The target was a recombinase from Achromobacter.

Target sequence: MKGKPRTAVERRFHDLLCSVVGCAACRFGHSVVTHHVSVHHMRGRTRPGVQFFVLPLCAGHHQKGTGASWMKSVHEDKAEFVTRYGTQEHLLRLCVMFVLARGHNVPDAALCAAGIDPQVAAAALAMRQEGEGGAS

Starting minibinder: MSARSRLLRRYLALMREYERIKAERALRPVPDNPPVDRVFRRLDRGVRRHRRMLRRMIEEGFPDRSLESFLVVFMVFLEDQLEEYERAQ

The predicted pose of the binder on its target:
């Protein structure tokens, strides 16, 4: 099956990743924030659920030959990217947890794709609510 | 340096900043700045809650990847509260 247009849920998830996290490699690998990113598909575009197996990446981390020499691009050298930044699954998990920590809901499909333990997701929500509401 | 090592280093840096502030306030317990005091109390209470939650997850045998995922929540909390503290001064 060829790739389908994104659903509204999928578009919202992609928009959250791009607007809240920015480039995952910049944020988690270099402690730098940039929102000039595009969506990288970890598992192609044809399998069911593939739109939740994604990373927000800047051009230098996403595409061949577009970044500074110190950047490792996932399309240029996936093995070097993984060595430098961690597995793509690890980064997706960090992205989804970051989005949750900033107070945004994600669809259950995104939690499943990221392999996030429901107890961990619940803990994140509990900590956020207590921080915002204070103890009463 | 790996992604895991960078995450841990960032967490430790944020915790060092928190400890520095806590120590500084112990030397000069000044009750005269209610907005700053409120932010510090939220920060301090939140740190204790996050540490308790992390300890419980360790005791329950959560895998490293889950503990690491929770550290992101803690770091976001620390970053936000430390930034608010700086702005309130």
């Amino acid at each position: 099956m060829k790739g389908k247009p994104r659903t509204a849920v999928e578009r919202r998830f992609h928009d959250l990743l791009c607007s809240v996290v920015g480039c995952a490699a910049c944020r988690f690998g270099h402690s730098v924030v940039t929102h000039h990113v595009s969506v990288h598909h970890m598992r192609g575009r044809t399998r069911p659920g593939v739109q939740f197996f994604v990373l927000p990446l800047c051009a230098g981390h996403h595409q061949k030959g577009t970044g500074a020499s110190w950047m490792k691009s996932v399309h240029e050298d996936k093995a070097e990217f993984v060595t430098r930044y961690g597995t793509q699954e690890h980064l997706l998990r960090l992205c989804v947890m970051f989005v949750l920590a900033r107070g945004h809901n994600v669809p259950d499909a995104a939690l499943c794709a990221a392999g996030i333990d429901p107890q961990v997701a619940a803990a994140a929500l509990a900590m956020r609510q207590e921080g915002e509401g204070g103890a009463s | 340096m790996s992604a895991r090592s960078r995450l841990l280093r960032r967490y430790l840096a944020l915790m060092r900043e928190y400890e520095r502030i806590k120590a500084e306030r112990a030397l000069r317990p000044v009750p005269d700045n209610p907005p700053v005091d409120r932010v510090f109390r939220r920060l301090d209470r939140g740190v204790r809650r996050h540490r308790r939650m992390l300890r419980r997850m360790i005791e329950e045998g959560f895998p490293d990847r889950s503990l690491e995922s929770f550290l992101v929540v803690f770091m976001v909390f620390l970053e936000d509260q430390l930034e608010e503290y700086e702005r309130a001064q």

Every structure and every shift in binding described here was computed, not measured.

## Trial 1: position 68

With glutamate 68 swapped to alanine, the binder was predicted to bind less avidly than the incumbent, the starting design. In the binder's third helix, Glu68 had rested against the target's His90. The alanine variant yielded no reliable model of the complex, so its contacts could not be read.

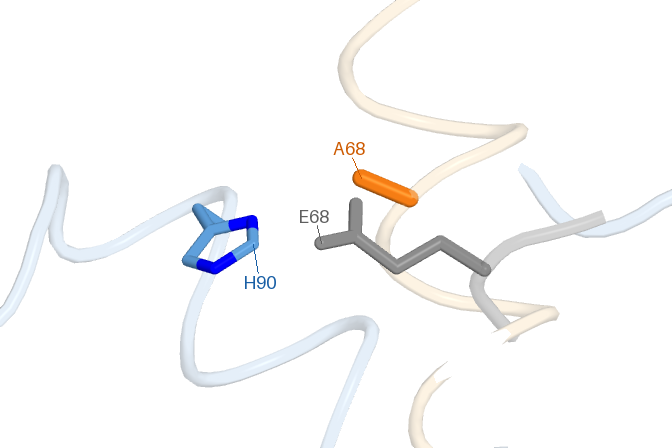
Glutamate 68 to alanine near the target's His90, with the old side chain gray, the new one orange and target residues blue. Dashes in these pictures mark polar contacts in a single prediction; the description keeps to bonds found in a majority of the models.

## Trial 2: position 7

Taken alone, leucine 7 to tyrosine gave weaker predicted binding than the incumbent. Leu7, in the first helix, had only grazed the target's Leu94. The tyrosine variant could not be placed with confidence, leaving the cause uncertain.

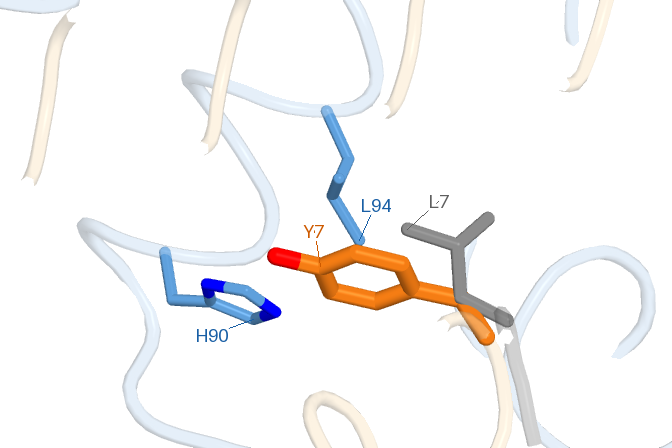
Leucine 7 to tyrosine near the target's His90 and Leu94.

## Trial 3: position 3

Alanine 3 to threonine was expected to raise affinity, and became the incumbent. In the first helix, Ala3 had leaned on the target's Tyr85. Threonine, offering both a hydroxyl and a methyl, hydrogen-bonded to that residue's backbone and packed against the target's Phe28. The binder's Glu68 also gained a hydrogen bond to target His90, although the second helix lost packing on target Met127.

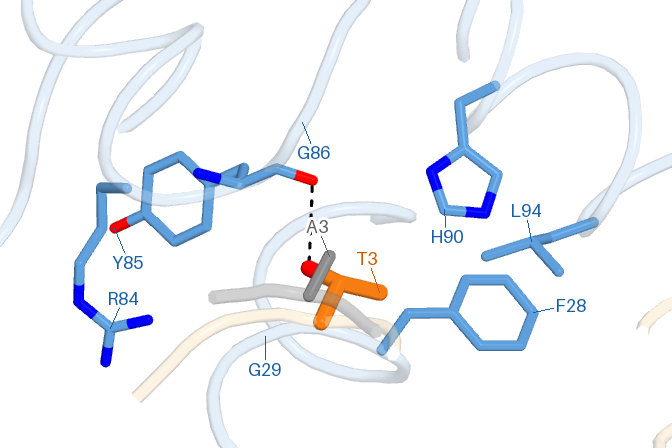
Alanine 3 to threonine among the target's Phe28, Tyr85 and His90.

## Trial 4: position 68

The binder with glutamate 68 to tryptophan was predicted to bind far less avidly than the incumbent. Glu68 had been hydrogen-bonding to the target's His90, packing against His90 and Leu94, and forming a salt bridge with Arg93. Tryptophan, bulky and uncharged, kept no stable contact.

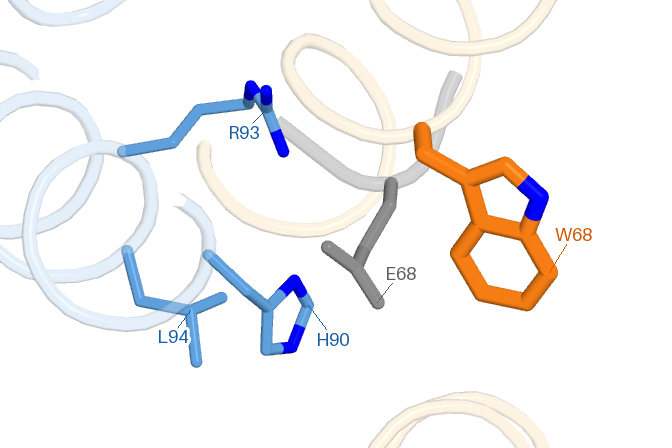
Glutamate 68 to tryptophan near the target's His90, Arg93 and Leu94.

## Trial 5: position 3

On its own, threonine 3 to tyrosine gave much weaker modelled binding than the incumbent. The ring lay against the target's Tyr85, Gly86 and His90, but threonine's backbone hydrogen bond was gone. The binder's Arg6 also lost target Gly29, and Leu7 lost target Leu94, suggesting that the bulk unseated the first helix.

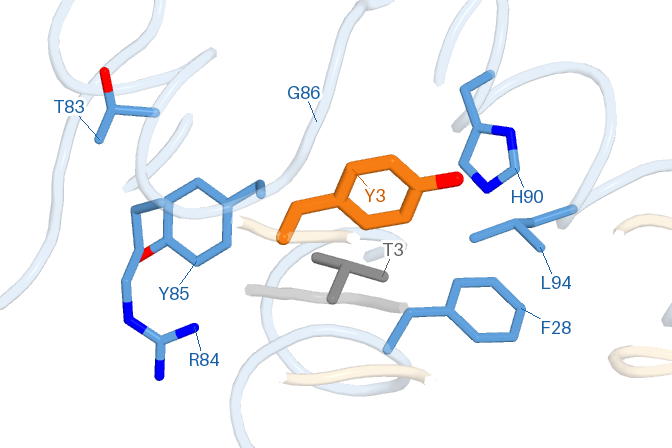
Threonine 3 to tyrosine beside the target's Tyr85, Gly86 and His90.

## Trial 6: position 68

Glutamate 68 to leucine was expected to lower affinity sharply. Leucine is close to glutamate in size, but can supply neither the hydrogen bond to the target's His90 nor the salt bridge to Arg93. No trustworthy arrangement of the complex emerged.

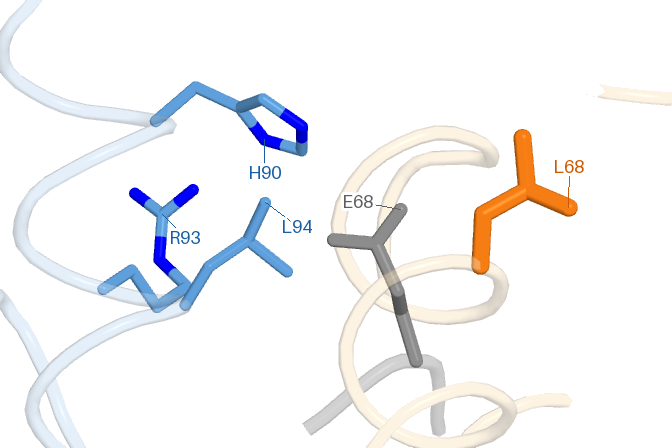
Glutamate 68 to leucine near the target's His90, Arg93 and Leu94.

## Trial 7: position 77

With phenylalanine 77 swapped to methionine, the binder was predicted to bind less avidly than the incumbent. From the third helix, Phe77 had covered the target's Met127, Glu130 and Gly131. The slimmer, flexible methionine reached only Met127, and the binder's Arg45 lost its salt bridge to target Glu130.

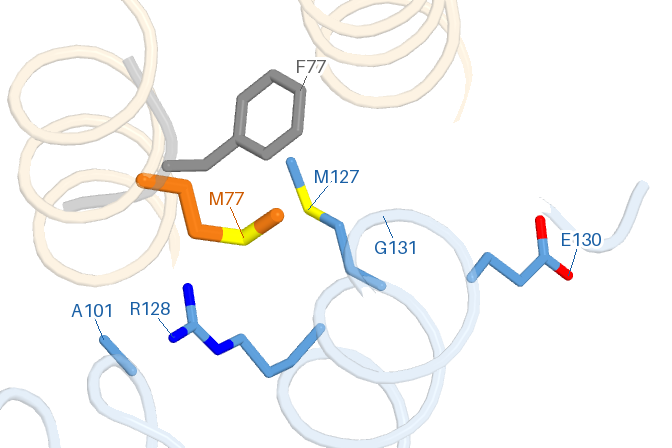
Phenylalanine 77 to methionine near the target's Met127, Glu130 and Gly131.

## Trial 8: position 68

Taken alone, glutamate 68 to arginine left predicted binding far weaker than the incumbent's. Arginine found no lasting partner and the binder shifted, its Thr3 and Arg6 losing their hydrogen bonds to the target backbone. Repulsion from the target's Arg93 may have contributed, but the feature shared with alanine, tryptophan and leucine was the missing carboxylate.

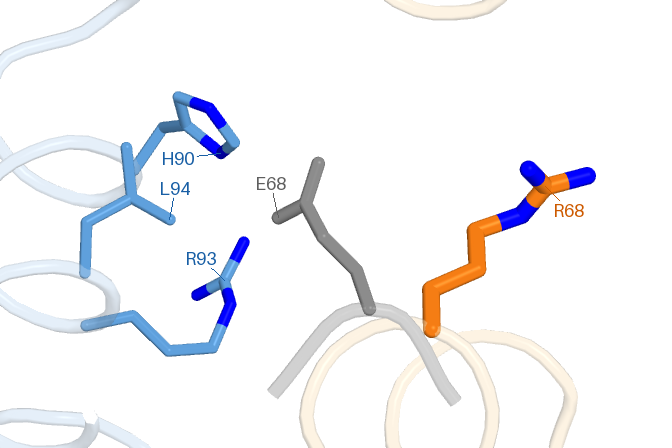
Glutamate 68 to arginine near the target's His90, Arg93 and Leu94.

## Trial 9: position 77

Phenylalanine 77 to leucine was expected to reduce affinity. Leucine packed against the target's Phe98 and Arg102, leaving the patch around Met127, and the salt bridge from binder Arg45 to target Glu130 again disappeared. Together with methionine, this suggested that a broad ring suited the position better than an aliphatic chain.

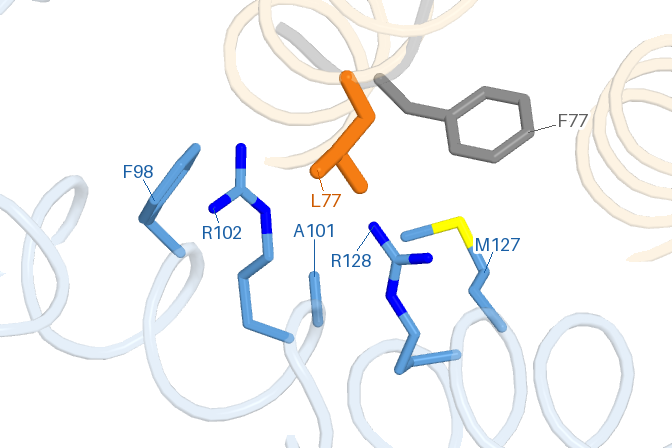
Phenylalanine 77 to leucine near the target's Phe98, Arg102 and Met127, with the old binder laid onto the new pose.

## Trial 10: position 3

The binder with threonine 3 to serine was predicted to bind less avidly than the incumbent. Serine retained a hydroxyl, yet merely brushed the target's His90, which the binder's Glu68 no longer touched. Threonine's methyl branch probably helped seat its hydroxyl, a pairing that alanine, tyrosine and serine could not reproduce.

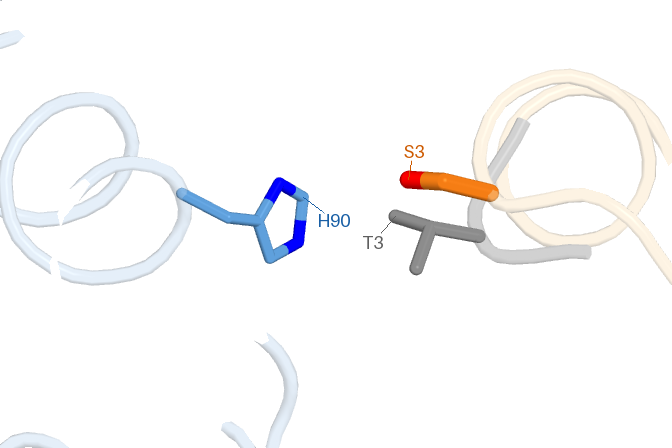
Threonine 3 to serine near the target's His90, with the old binder laid onto the new pose.

## Trial 11: position 80

By itself, aspartate 80 to glutamate gave far tighter predicted binding, and this variant became the incumbent. In the third helix, Asp80 had formed a salt bridge with the target's Arg102. Glutamate kept it and also engaged the target's Arg128, presumably thanks to its extra methylene. Packing on target Met127 passed from the binder's Phe74 and Phe77 to its Arg49 and His50.

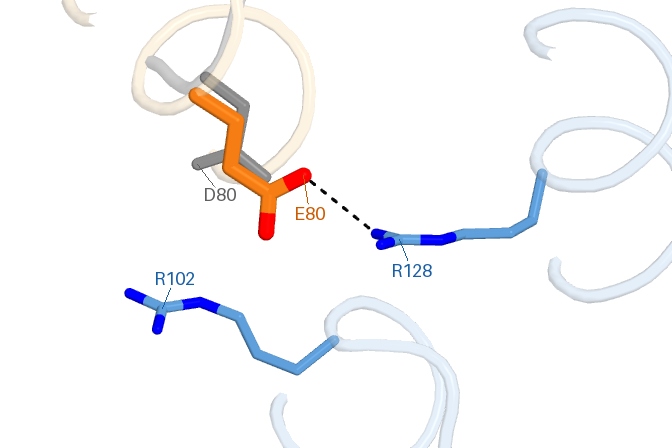
Aspartate 80 to glutamate beside the target's Arg102 and Arg128.

## Trial 12: position 57

Methionine 57 to phenylalanine was expected to lower affinity. Met57, in the second helix, had scarcely reached the target's Val120, whereas the ring packed against Ala123. Contacts around target Met127 rearranged, binder Glu68 lost target Leu94, and binder Val72 lost target Phe98. Those losses may have outweighed the new packing.

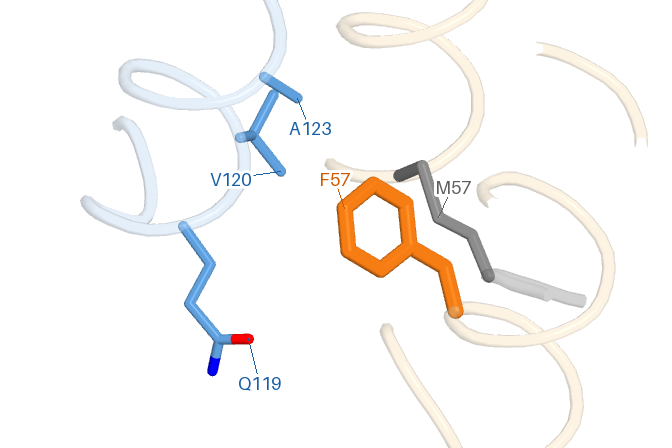
Methionine 57 to phenylalanine near the target's Val120 and Ala123.

## Trial 13: position 36

With valine 36 swapped to leucine, the binder was predicted to bind less avidly than the incumbent. Neither side chain at this second-helix position made steady contact with the target, so the contacts did not explain the result.

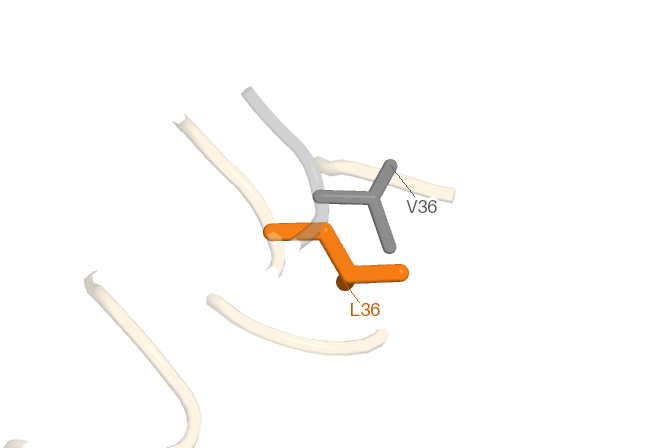
Valine 36 to leucine, with no target residue close enough to draw.

## Trial 14: position 49

Taken alone, arginine 49 to isoleucine gave much weaker computed binding than the incumbent. From the second helix, Arg49 had lain against the target's Met127 and Glu130. Isoleucine packed on the target's Ala123, Ala126 and Met127, but the binder shifted, and its Arg6, His50 and Tyr-free loop all lost contacts. A long, positive side chain seemed better suited to the acidic Glu130.

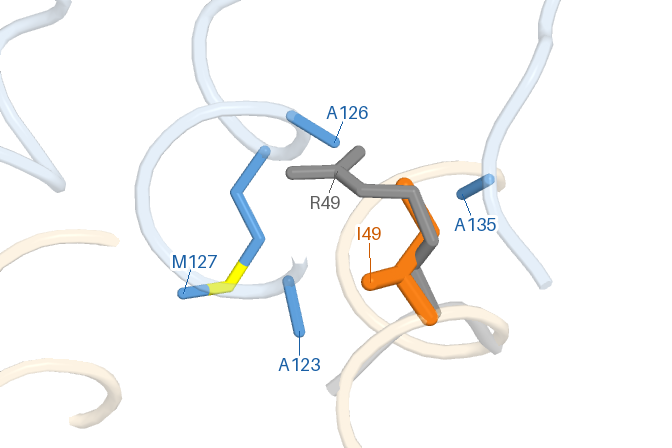
Arginine 49 to isoleucine near the target's Ala123, Ala126 and Met127, with the old binder laid onto the new pose.

## Trial 15: position 62

Phenylalanine 62 to tyrosine was expected to leave affinity about intact, and the incumbent stayed. In the loop before the third helix, Phe62 had packed against the target's Gln119 and Val120. Tyrosine kept Val120 and hydrogen-bonded to Gln119, apparently an even trade.

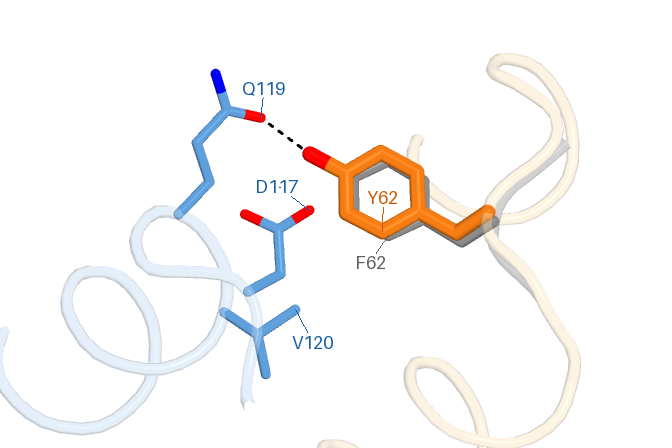
Phenylalanine 62 to tyrosine beside the target's Gln119 and Val120.

## Trial 16: positions 57, 62 and 65

The binder combining methionine 57 to phenylalanine, phenylalanine 62 to tyrosine and arginine 65 to serine was predicted to bind more avidly than the incumbent, and replaced it. Phe57 now packed on both Val120 and Ala123 of the target, while Tyr62 touched only Val120. In the third helix, Ser65 lay against the target's Arg93 as arginine had, but without a positive charge, which may have eased repulsion. Serine was never tried alone, so no single swap could take the credit.

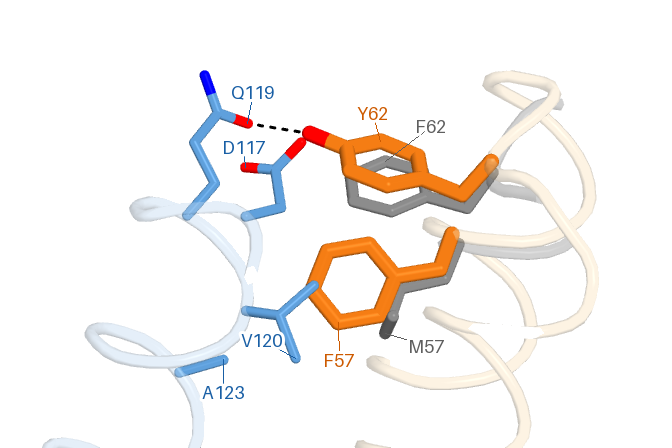
Methionine 57 to phenylalanine and phenylalanine 62 to tyrosine near the target's Gln119, Val120 and Ala123.

## The resulting design

That last variant was the best overall, carrying Thr3, Phe57, Tyr62, Ser65 and Glu80. Its interface was modelled with confidence, and its predicted binding was far stronger than the starting design's.

Final sequence: MSTRSRLLRRYLALMREYERIKAERALRPVPDNPPVDRVFRRLDRGVRRHRRMLRRFIEEGYPDSSLESFLVVFMVFLEEQLEEYERAQ

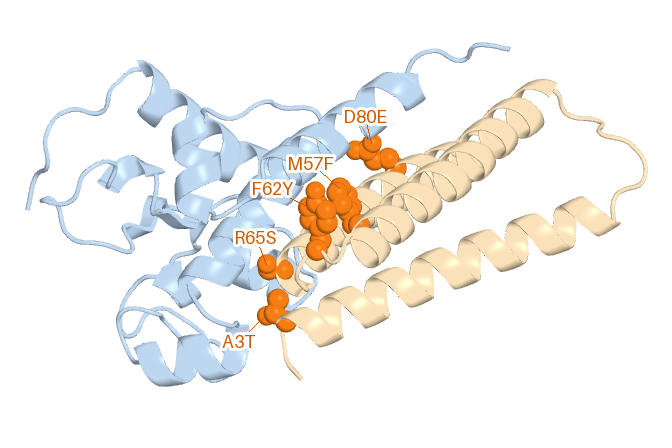
The whole final complex, with the target pale blue, the binder pale orange and side chains that differ from the start as orange spheres.

## What this target wants

The predictions favored well-placed charges around a hydrophobic center. On the binder, that meant glutamate at 68 for the target's His90 and Arg93, glutamate at 80 for its Arg102 and Arg128, and arginine at 49 for its Glu130. Threonine at binder position 3 supplied a compact hydrogen-bonding partner for the backbone of target Tyr85.

In the center, the binder's Phe70, Val72, Val73 and Val76, none of them varied, covered the target's Met97, Phe98, Ala101, Ala123, Ala124 and Met127. Either phenylalanine or tyrosine served at binder position 62, against target Val120, while Phe57 and Ser65 were favored only within the combined swap.

The predictions argued against removing the binder's carboxylate at 68, replacing threonine at 3 with something smaller or much bulkier, putting tyrosine at 7, trading the ring at 77 for an aliphatic chain, or substituting isoleucine at 49. New hydrophobic contacts tended not to pay when established ones were lost elsewhere.